# Reading an antibody's interface with a MADF domain protein

The starting design is an antibody Fv that sits against a mostly helical surface of a MADF domain-containing protein from Aphidinae.

Target: MASKLVFSPSEDEILIQEVQANSILYDLADANYKNIIMKDSIWTEISLKIGKSVDDTKKRWKNIRDSYSKNKRKPGTGSAATKKKWNFAPHLGFLDRVEYE

Starting design: VH: EVQLVESGGGLVQPGGSLRLSCAASGFTISDYWMHWVRQATGKGLEWVSGISIIGSTYYPDSVKGRFTISRENAKNSLYLQMNSLRAGDTAVYYCARFRVSSSGSIVGTDVWGQGTTVTVSS VL: DIQMTQSPSTLSASVGDRVTITCRASQSVSDFLAWYQQKPGKAPKLLIYKASSLQSGVPSRFSGSGSGTEFTLTISSLQPDDFATYYCKQDGLYQTFGQGTKVEIK

The two are predicted to dock like this:
Amino acid sequence: MASKLVFSPSEDEILIQEVQANSILYDLADANYKNIIMKDSIWTEISLKIGKSVDDTKKRWKNIRDSYSKNKRKPGTGSAATKKKWNFAPHLGFLDRVEYE
Amino acid sequence: EVQLVESGGGLVQPGGSLRLSCAASGFTISDYWMHWVRQATGKGLEWVSGISIIGSTYYPDSVKGRFTISRENAKNSLYLQMNSLRAGDTAVYYCARFRVSSSGSIVGTDVWGQGTTVTVSS
Amino acid sequence: DIQMTQSPSTLSASVGDRVTITCRASQSVSDFLAWYQQKPGKAPKLLIYKASSLQSGVPSRFSGSGSGTEFTLTISSLQPDDFATYYCKQDGLYQTFGQGTKVEIK
Repeated sequence: MASKLVFSPSEDEILIQEVQANSILYDLADANYKNIIMKDSIWTEISLKIGKSVDDTKKRWKNIRDSYSKNKRKPGTGSAATKKKWNFAPHLGFLDRVEYE
Repeated sequence: EVQLVESGGGLVQPGGSLRLSCAASGFTISDYWMHWVRQATGKGLEWVSGISIIGSTYYPDSVKGRFTISRENAKNSLYLQMNSLRAGDTAVYYCARFRVSSSGSIVGTDVWGQGTTVTVSS
Repeated sequence: DIQMTQSPSTLSASVGDRVTITCRASQSVSDFLAWYQQKPGKAPKLLIYKASSLQSGVPSRFSGSGSGTEFTLTISSLQPDDFATYYCKQDGLYQTFGQGTKVEIK
């Protein structure tokens, strides 16, 4: 009944690497962050590399990012401990430098 | 109304170079992925190059390093520079538009030119 | 490199026949699969995209199905205008065509 995203570990790895390579997708300071046409073109290229729809690719990224954010919610313990809780944490450190208040 | 017109085909010796052009009308080429597809006489279709909306370029191994796709947005034109040509490059070359809908669905290659013929022969 | 294999290579049929052409991918291409019709001396024409979606202006006797590695183009009742060569193409980043299926008059 519920929609399921089926991404293999290699598909997730490609997705993370491609998002990291394209700061426009996550970095509010990127000069083109609000350029919807450019972002959609990049999402299309990523989706074609993985062999998934653009919608599923975006949804999977949201799931990965949200899971990373959950691992960082632990109170006052230190950033290194928060980053190492699950399989993708070593690959997602680039997000720490842009998630800034 | 939407149209692609190829030009620049001809006879060339092995090892030579040739530049194909494709003029688009009725749409803006920078809003789409654009492709080159070739077909040797009596043979099937072969995709040989693509350029994305943001300018990323893609090639199969058979032409990588020898062919270069480019576009000139001011002239609404697509190009294929072909170097180090071989007899196996003899074909009709089609310019084609690869469409992705606004919702992100892949539509495929929905507009084709009529082709220009390249013959590589001594 | 994703290989696309069509069968049959040649098909003889009569007007009114139901025609089925299959296309097999060497690895999953999801639903990134299109079908094209080509007549001698002409450019290809898009028939089906995203495995099963009918392109605007294409008669409803054409239909597509499948996902992953196996795909089918069906012509429910062959018409004189349908004698042509048909190609599948996977629409990934590095695109590949099947070898083609020629539909000939019986």

Binder residues carry HC (heavy chain) or LC (light chain) and are numbered sequentially along each chain; unprefixed residues are the target's. HC Ser52, HC Ser56 and HC Tyr58 hydrogen-bond to Glu45, while HC Trp33, HC Ile106, LC Phe32 and LC Leu93 surround Leu48. All structures and changes in binding here are predictions, not measurements.

## The helix carrying Glu45 and Leu48

Trial 1. What does HC V100Y + LC S30E + LC L93Y do? HC Val100 touches Thr44, LC Ser30 grazes Gly51, and LC Leu93 meets Leu48 and Lys49.

Result: Predicted affinity decreases. No reliable pose emerges, though the two tyrosines may crowd the helix.

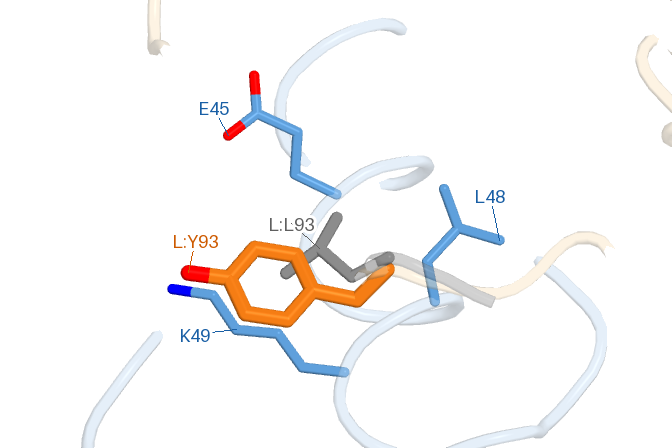
LC L93Y overlaid on the earlier pose near Leu48 and Lys49, with the old side chain gray, the new orange and the target blue. Throughout, dashed lines are the polar contacts of just the one model drawn; the text goes by what most predictions agree on, which may be fewer bonds.

Trial 2. HC Ile53 rests on Ser41, and HC Ser56 bonds to Glu45. What follows from HC I53G + HC S56K?

Result: Predicted binding is about unchanged, so the start remains the running best. The lysine forms a salt bridge with Glu45, perhaps offset by reduced Ser41 contact and the loss of HC Ser52's hydrogen bond.

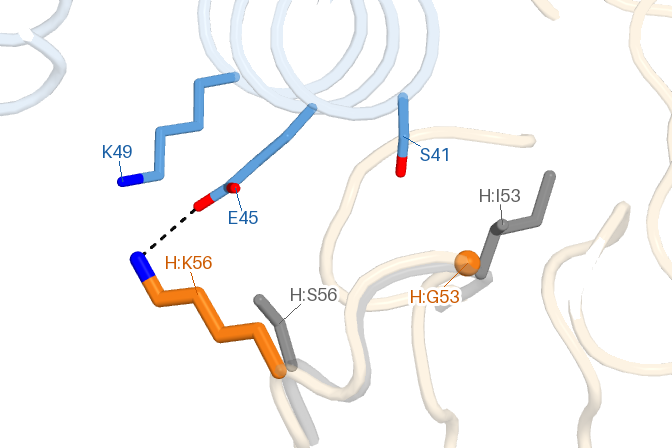
HC I53G + HC S56K beside Ser41 and Glu45.

Trial 3. How does HC I54V + HC V100Q + LC F32E fare? HC Ile54 touches Met38, Ile42 and Glu45, HC Val100 meets Thr44, and LC Phe32 covers Leu48, Gly51 and Lys52.

Result: The set is expected to hurt. The pose is uncertain, but a charge beside nonpolar Leu48 may be costly.

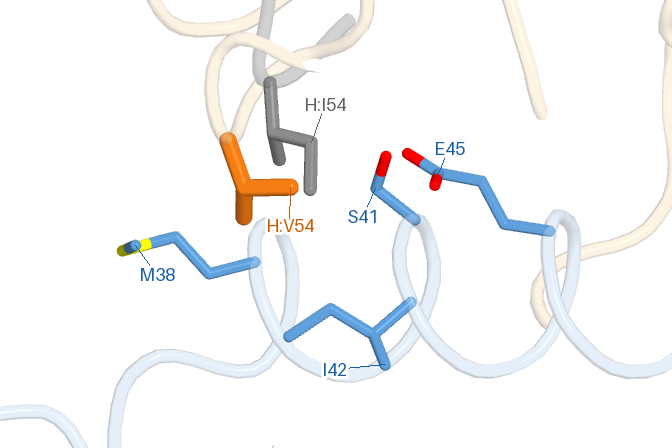
HC I54V near Met38, Ile42 and Glu45.

Trial 4. What about HC W33N + HC G104A + LC L93F? The tryptophan lies against Glu45 and Leu48, the glycine brushes Val54, and the leucine meets Leu48 and Lys49.

Result: By the model, binding is less likely. No dependable structure shows why; losing the broad tryptophan ring may contribute.

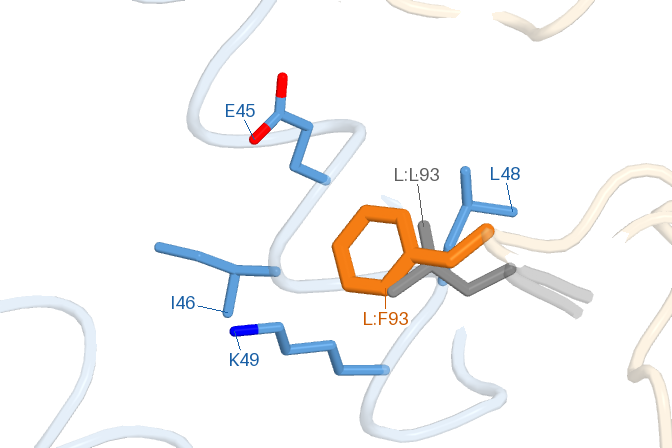
LC L93F beside Leu48 and Lys49.

Trial 5. HC Ser52 bonds to Glu45, while HC Ile106 and LC Phe32 flank Leu48. What happens with HC S52L + HC I106L + LC F32L?

Result: The variant is predicted to bind more weakly. Its placement is unresolved, but leucine cannot replace serine's hydrogen bond, which may matter.

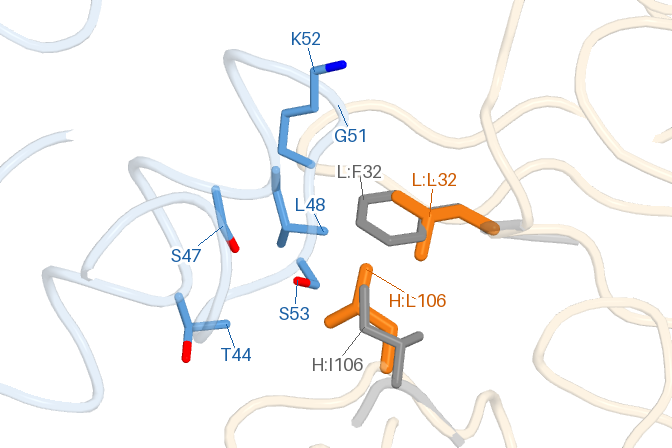
HC I106L + LC F32L overlaid on the earlier pose around Leu48 and Gly51.

Trial 6. HC Ile29 has no steady target contact, and HC Ser56 bonds to Glu45. What does HC I29F + HC S56K bring?

Result: Predicted affinity increases, making this the running best. The lysine pairs with Glu45 and HC Tyr58 packs against it, while HC Ser52 loses its bond. Charge pairing plausibly helps, but trial 2 had it too, so keeping HC Ile53 or adding HC Phe29 may make the difference.

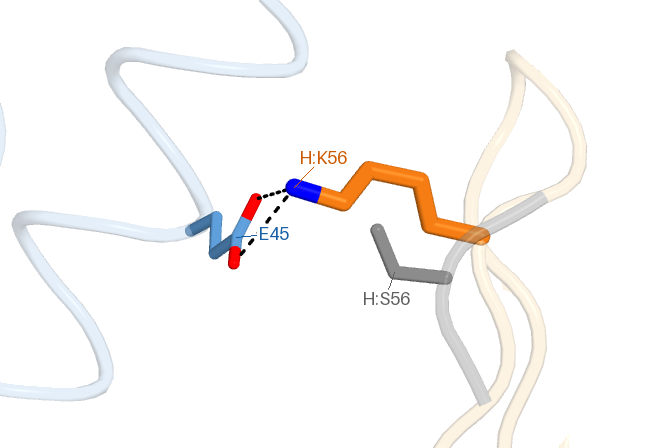
HC S56K beside Glu45.

## The Gly51 loop and its neighbouring helices

Trial 7. How does HC S103K + LC F32N compare? The serine skims Asp55, and the phenylalanine covers Leu48, Gly51 and Lys52.

Result: Modelled binding holds level, and neither mutation is kept. The asparagine bonds to Gly51's backbone, possibly compensating for lost packing, while LC Ser30 loses its bond there. The lysine only skims Asp55.

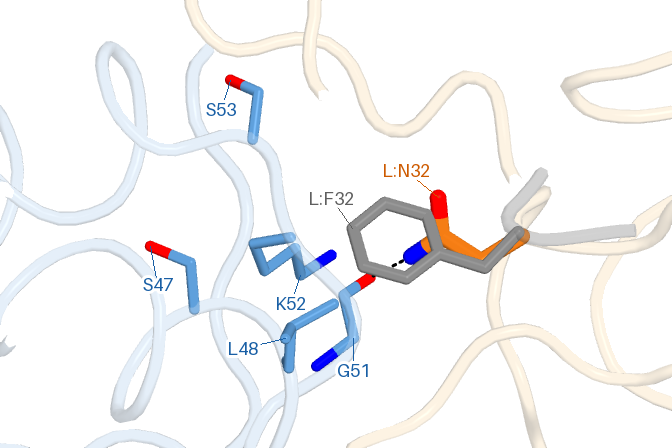
LC F32N near Leu48, Gly51 and Lys52.

Trial 8. HC Trp33 now spans Thr44, Glu45 and Leu48, and HC Gly104 shares a backbone hydrogen bond with Val54. What comes of HC W33Y + HC G104Y?

Result: Predicted affinity decreases sharply, with no trustworthy pose. A bulky ring replacing glycine may disrupt the backbone pairing.

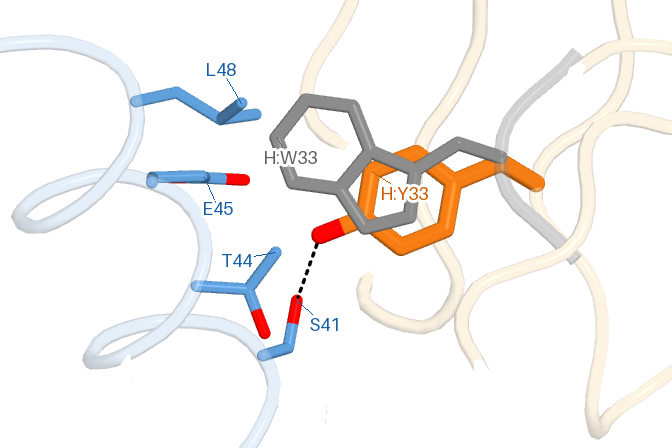
HC W33Y facing Thr44, Glu45 and Leu48.

Trial 9. What of HC Y58F + HC F98N + HC S103D? The tyrosine bonds to Glu45, the phenylalanine presses on Leu48, and the serine grazes Asp55.

Result: This is expected to hurt greatly. The geometry is unclear, but possible causes are a missing hydroxyl, less cover for Leu48 and repulsion from Asp55.

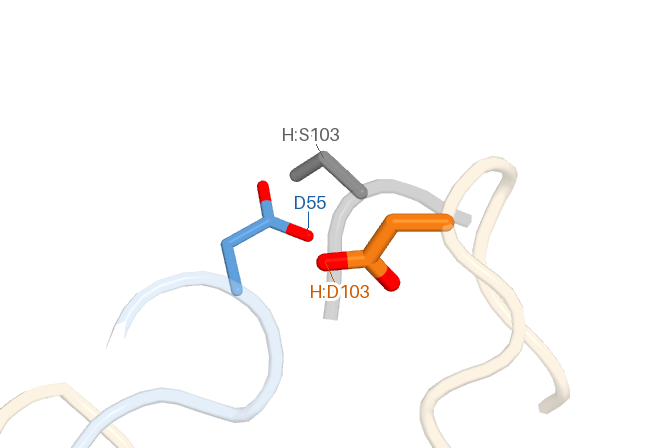
HC S103D beside Asp55.

Trial 10. What does HC W33M + HC I106P + LC S30N do? The tryptophan spans Thr44, Glu45 and Leu48, the isoleucine touches Leu48, and the serine bonds to Gly51's backbone.

Result: The variant is predicted to bind more tightly and becomes the running best. Methionine and proline both maintain Leu48 contact. The asparagine bonds to Glu11 and the backbones of Ile50 and Gly51, while HC Ser103 gains backbone bonds with Val54 and Asp55. This wider network may explain the gain, though no single mutation can be credited.

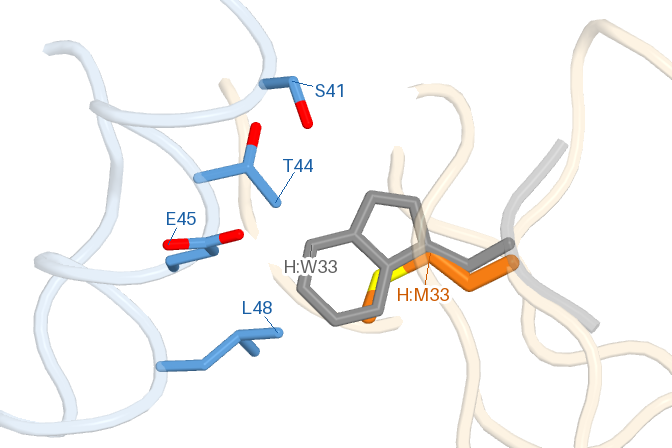
HC W33M facing Thr44, Glu45 and Leu48.

Trial 11. How does HC I54D + HC S103H + LC G92F fare? The isoleucine rests on Met38 and Ser41, the serine pairs with Val54 and Asp55, and the glycine brushes Leu48.

Result: Binding is far less likely, by the model, which settles on no pose. Aspartate may suit Met38 poorly, and phenylalanine may crowd Leu48.

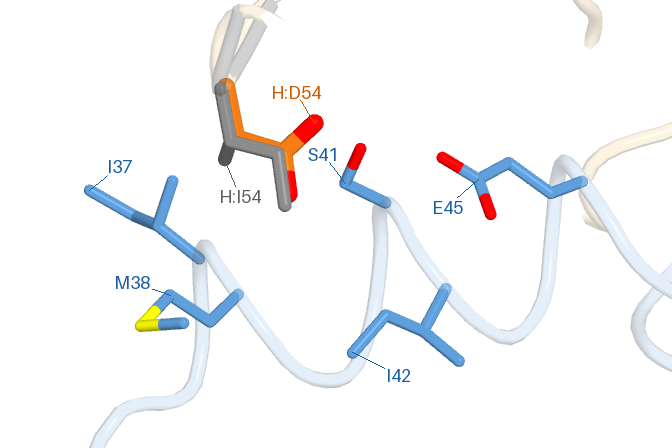
HC I54D overlaid on the earlier pose near Met38 and Ser41.

## The third HC loop and its surroundings

Trial 12. HC Val100 touches Thr44, HC Ser105 grazes Ser53, and HC Thr109 makes no steady target contact. What follows from HC V100I + HC S105V + HC T109F?

Result: The set is expected to help and joins the running best. The new side chains make little or no target contact, though HC Ile54 gains packing against Ile37. The contacts do not clearly explain the improvement.

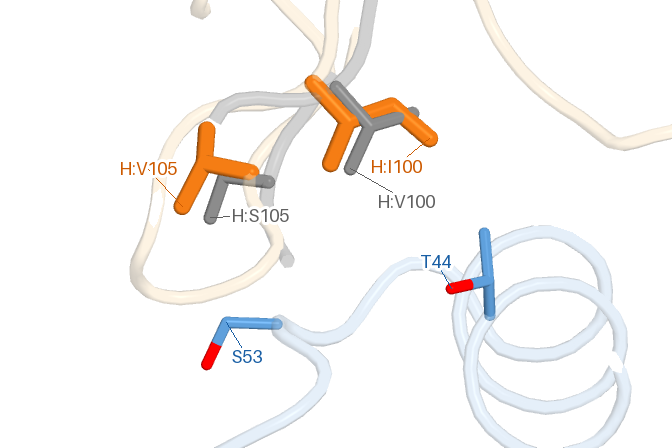
HC V100I + HC S105V near Thr44 and Ser53.

Trial 13. HC Phe98 and LC Phe32 both lie against Leu48, the latter also covering Gly51 and Lys52. What happens with HC F98T + LC F32G?

Result: The variant is predicted to bind far more weakly. It cannot be placed reliably, but removing both rings probably leaves Leu48 poorly enclosed.

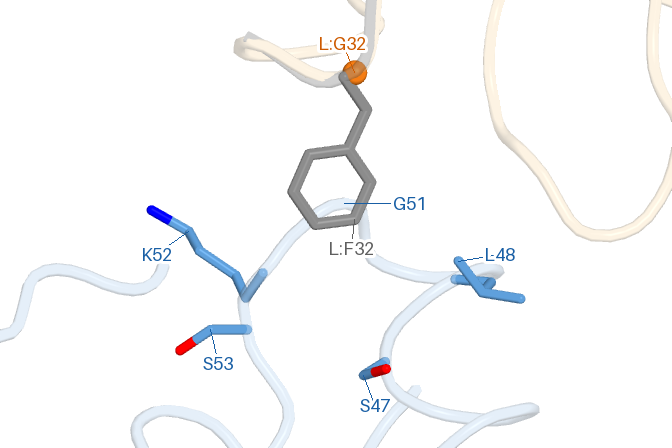
LC F32G overlaid on the earlier pose near Leu48, Gly51 and Lys52.

Trial 14. What about HC Y58H + HC S103T? The tyrosine bonds to Glu45, and the serine's backbone pairs with Val54 and Asp55.

Result: Predicted affinity is little changed, and the running best stands. Histidine preserves the bond and packing at Glu45, suggesting that another polar ring can serve. Threonine retains only the Asp55 bond.

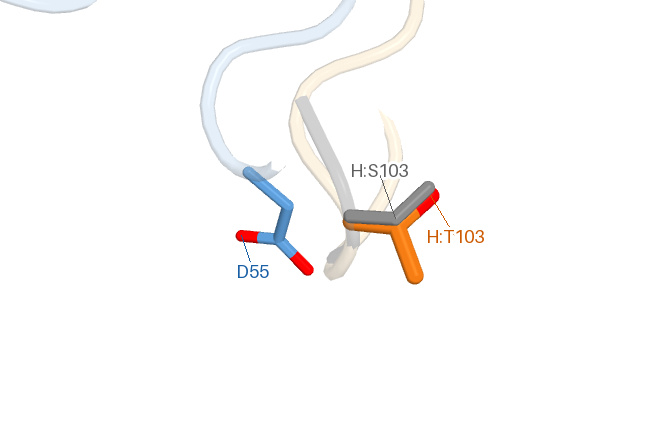
HC S103T beside Asp55.

Trial 15. HC Gly104 pairs with Val54, and LC Phe32 covers Leu48, Gly51 and Lys52. What does HC G104S + LC F32L bring?

Result: The pair is expected to hurt. The new serine keeps the Val54 bond and adds packing and a bond to Asp55, but HC Ser103 loses both backbone bonds, and the leucine reaches only Gly51. These losses seem to outweigh the additions.

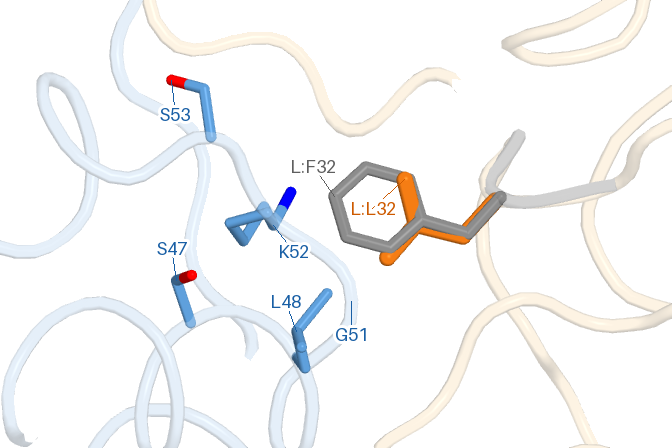
LC F32L near Leu48, Gly51 and Lys52.

Trial 16. How does HC F98A + HC S103T + LC N30Q compare? The phenylalanine meets Leu48, the serine pairs with Val54 and Asp55, and the asparagine bonds to Glu11, Ile50 and Gly51.

Result: Predicted affinity decreases steeply, leaving the pose in doubt. Threonine was tolerated in trial 14, so suspicion falls on the missing ring or the longer amide.

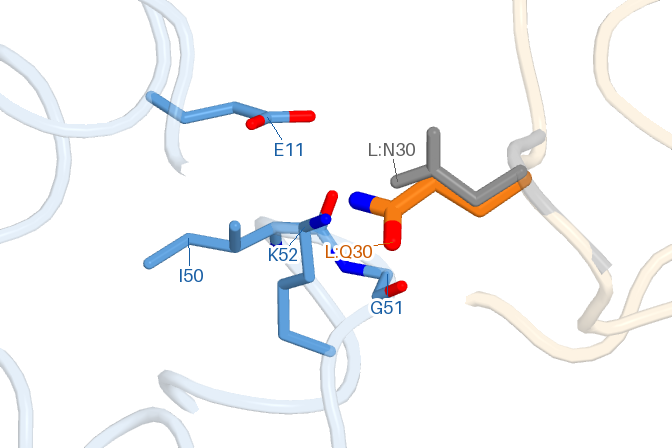
LC N30Q overlaid on the earlier pose near Glu11, Ile50 and Gly51.

Trial 17. What comes of HC M33W + HC G104S + LC F32L? The methionine touches Leu48, the glycine pairs with Val54, and the phenylalanine covers Leu48, Gly51 and Lys52.

Result: The model makes binding less likely. Tryptophan regains Thr44 and Glu45, but apparently cannot offset the lost HC Ser103 bonds and reduced LC packing also seen in trial 15.

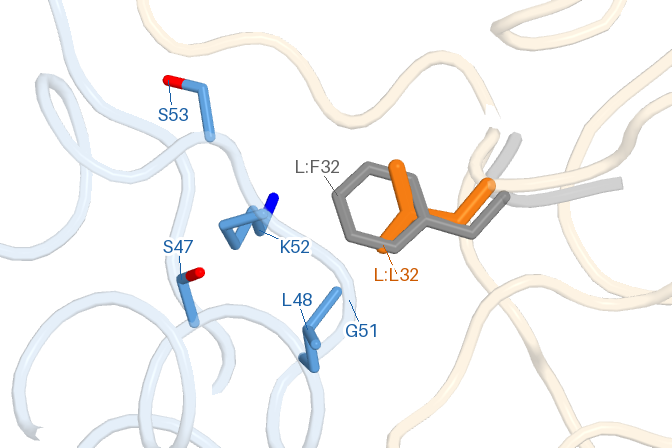
LC F32L beside Leu48 and Gly51.

## The whole interface

The best design comes from trial 12 and is predicted to bind far more tightly than the start, with a confidently modelled interface. It carries HC I29F + W33M + S56K + V100I + S105V + I106P + T109F, along with LC S30N.

Final design: VH: EVQLVESGGGLVQPGGSLRLSCAASGFTFSDYMMHWVRQATGKGLEWVSGISIIGKTYYPDSVKGRFTISRENAKNSLYLQMNSLRAGDTAVYYCARFRISSSGVPVGFDVWGQGTTVTVSS VL: DIQMTQSPSTLSASVGDRVTITCRASQSVNDFLAWYQQKPGKAPKLLIYKASSLQSGVPSRFSGSGSGTEFTLTISSLQPDDFATYYCKQDGLYQTFGQGTKVEIK

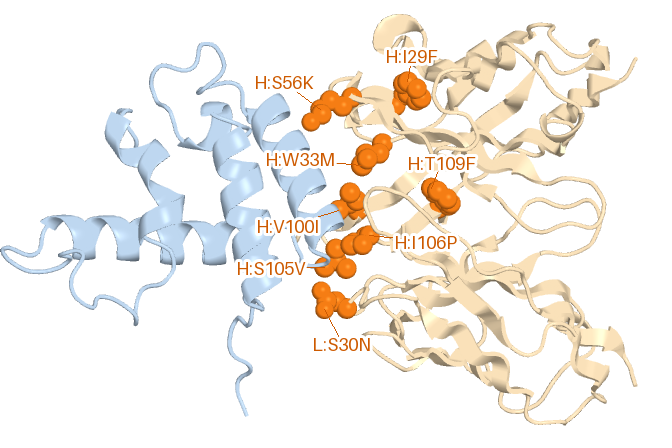
The final complex, with the target pale blue, the binder pale orange and mutated side chains as orange spheres.

The predictions favor a nonpolar enclosure for Leu48, built from HC Met33, HC Phe98, HC Pro106, LC Phe32 and LC Leu93. At Glu45 they favor a positive charge, HC Lys56, beside a hydrogen-bonding ring such as HC Tyr58. Nonpolar HC Ile53 and HC Ile54 together cover Ile37, Met38 and Ser41. The short amide of LC Asn30 reaches Glu11 and nearby backbone, while small HC Ser103 and HC Gly104 pair with the backbone of Val54 and Asp55.

Because mutations came in groups, the cautions are inferences: avoid shrinking HC Phe98, enlarging HC Gly104, removing the LC Phe32 ring without a compensating hydrogen bond, or placing acidic side chains against Met38, Leu48 or Asp55.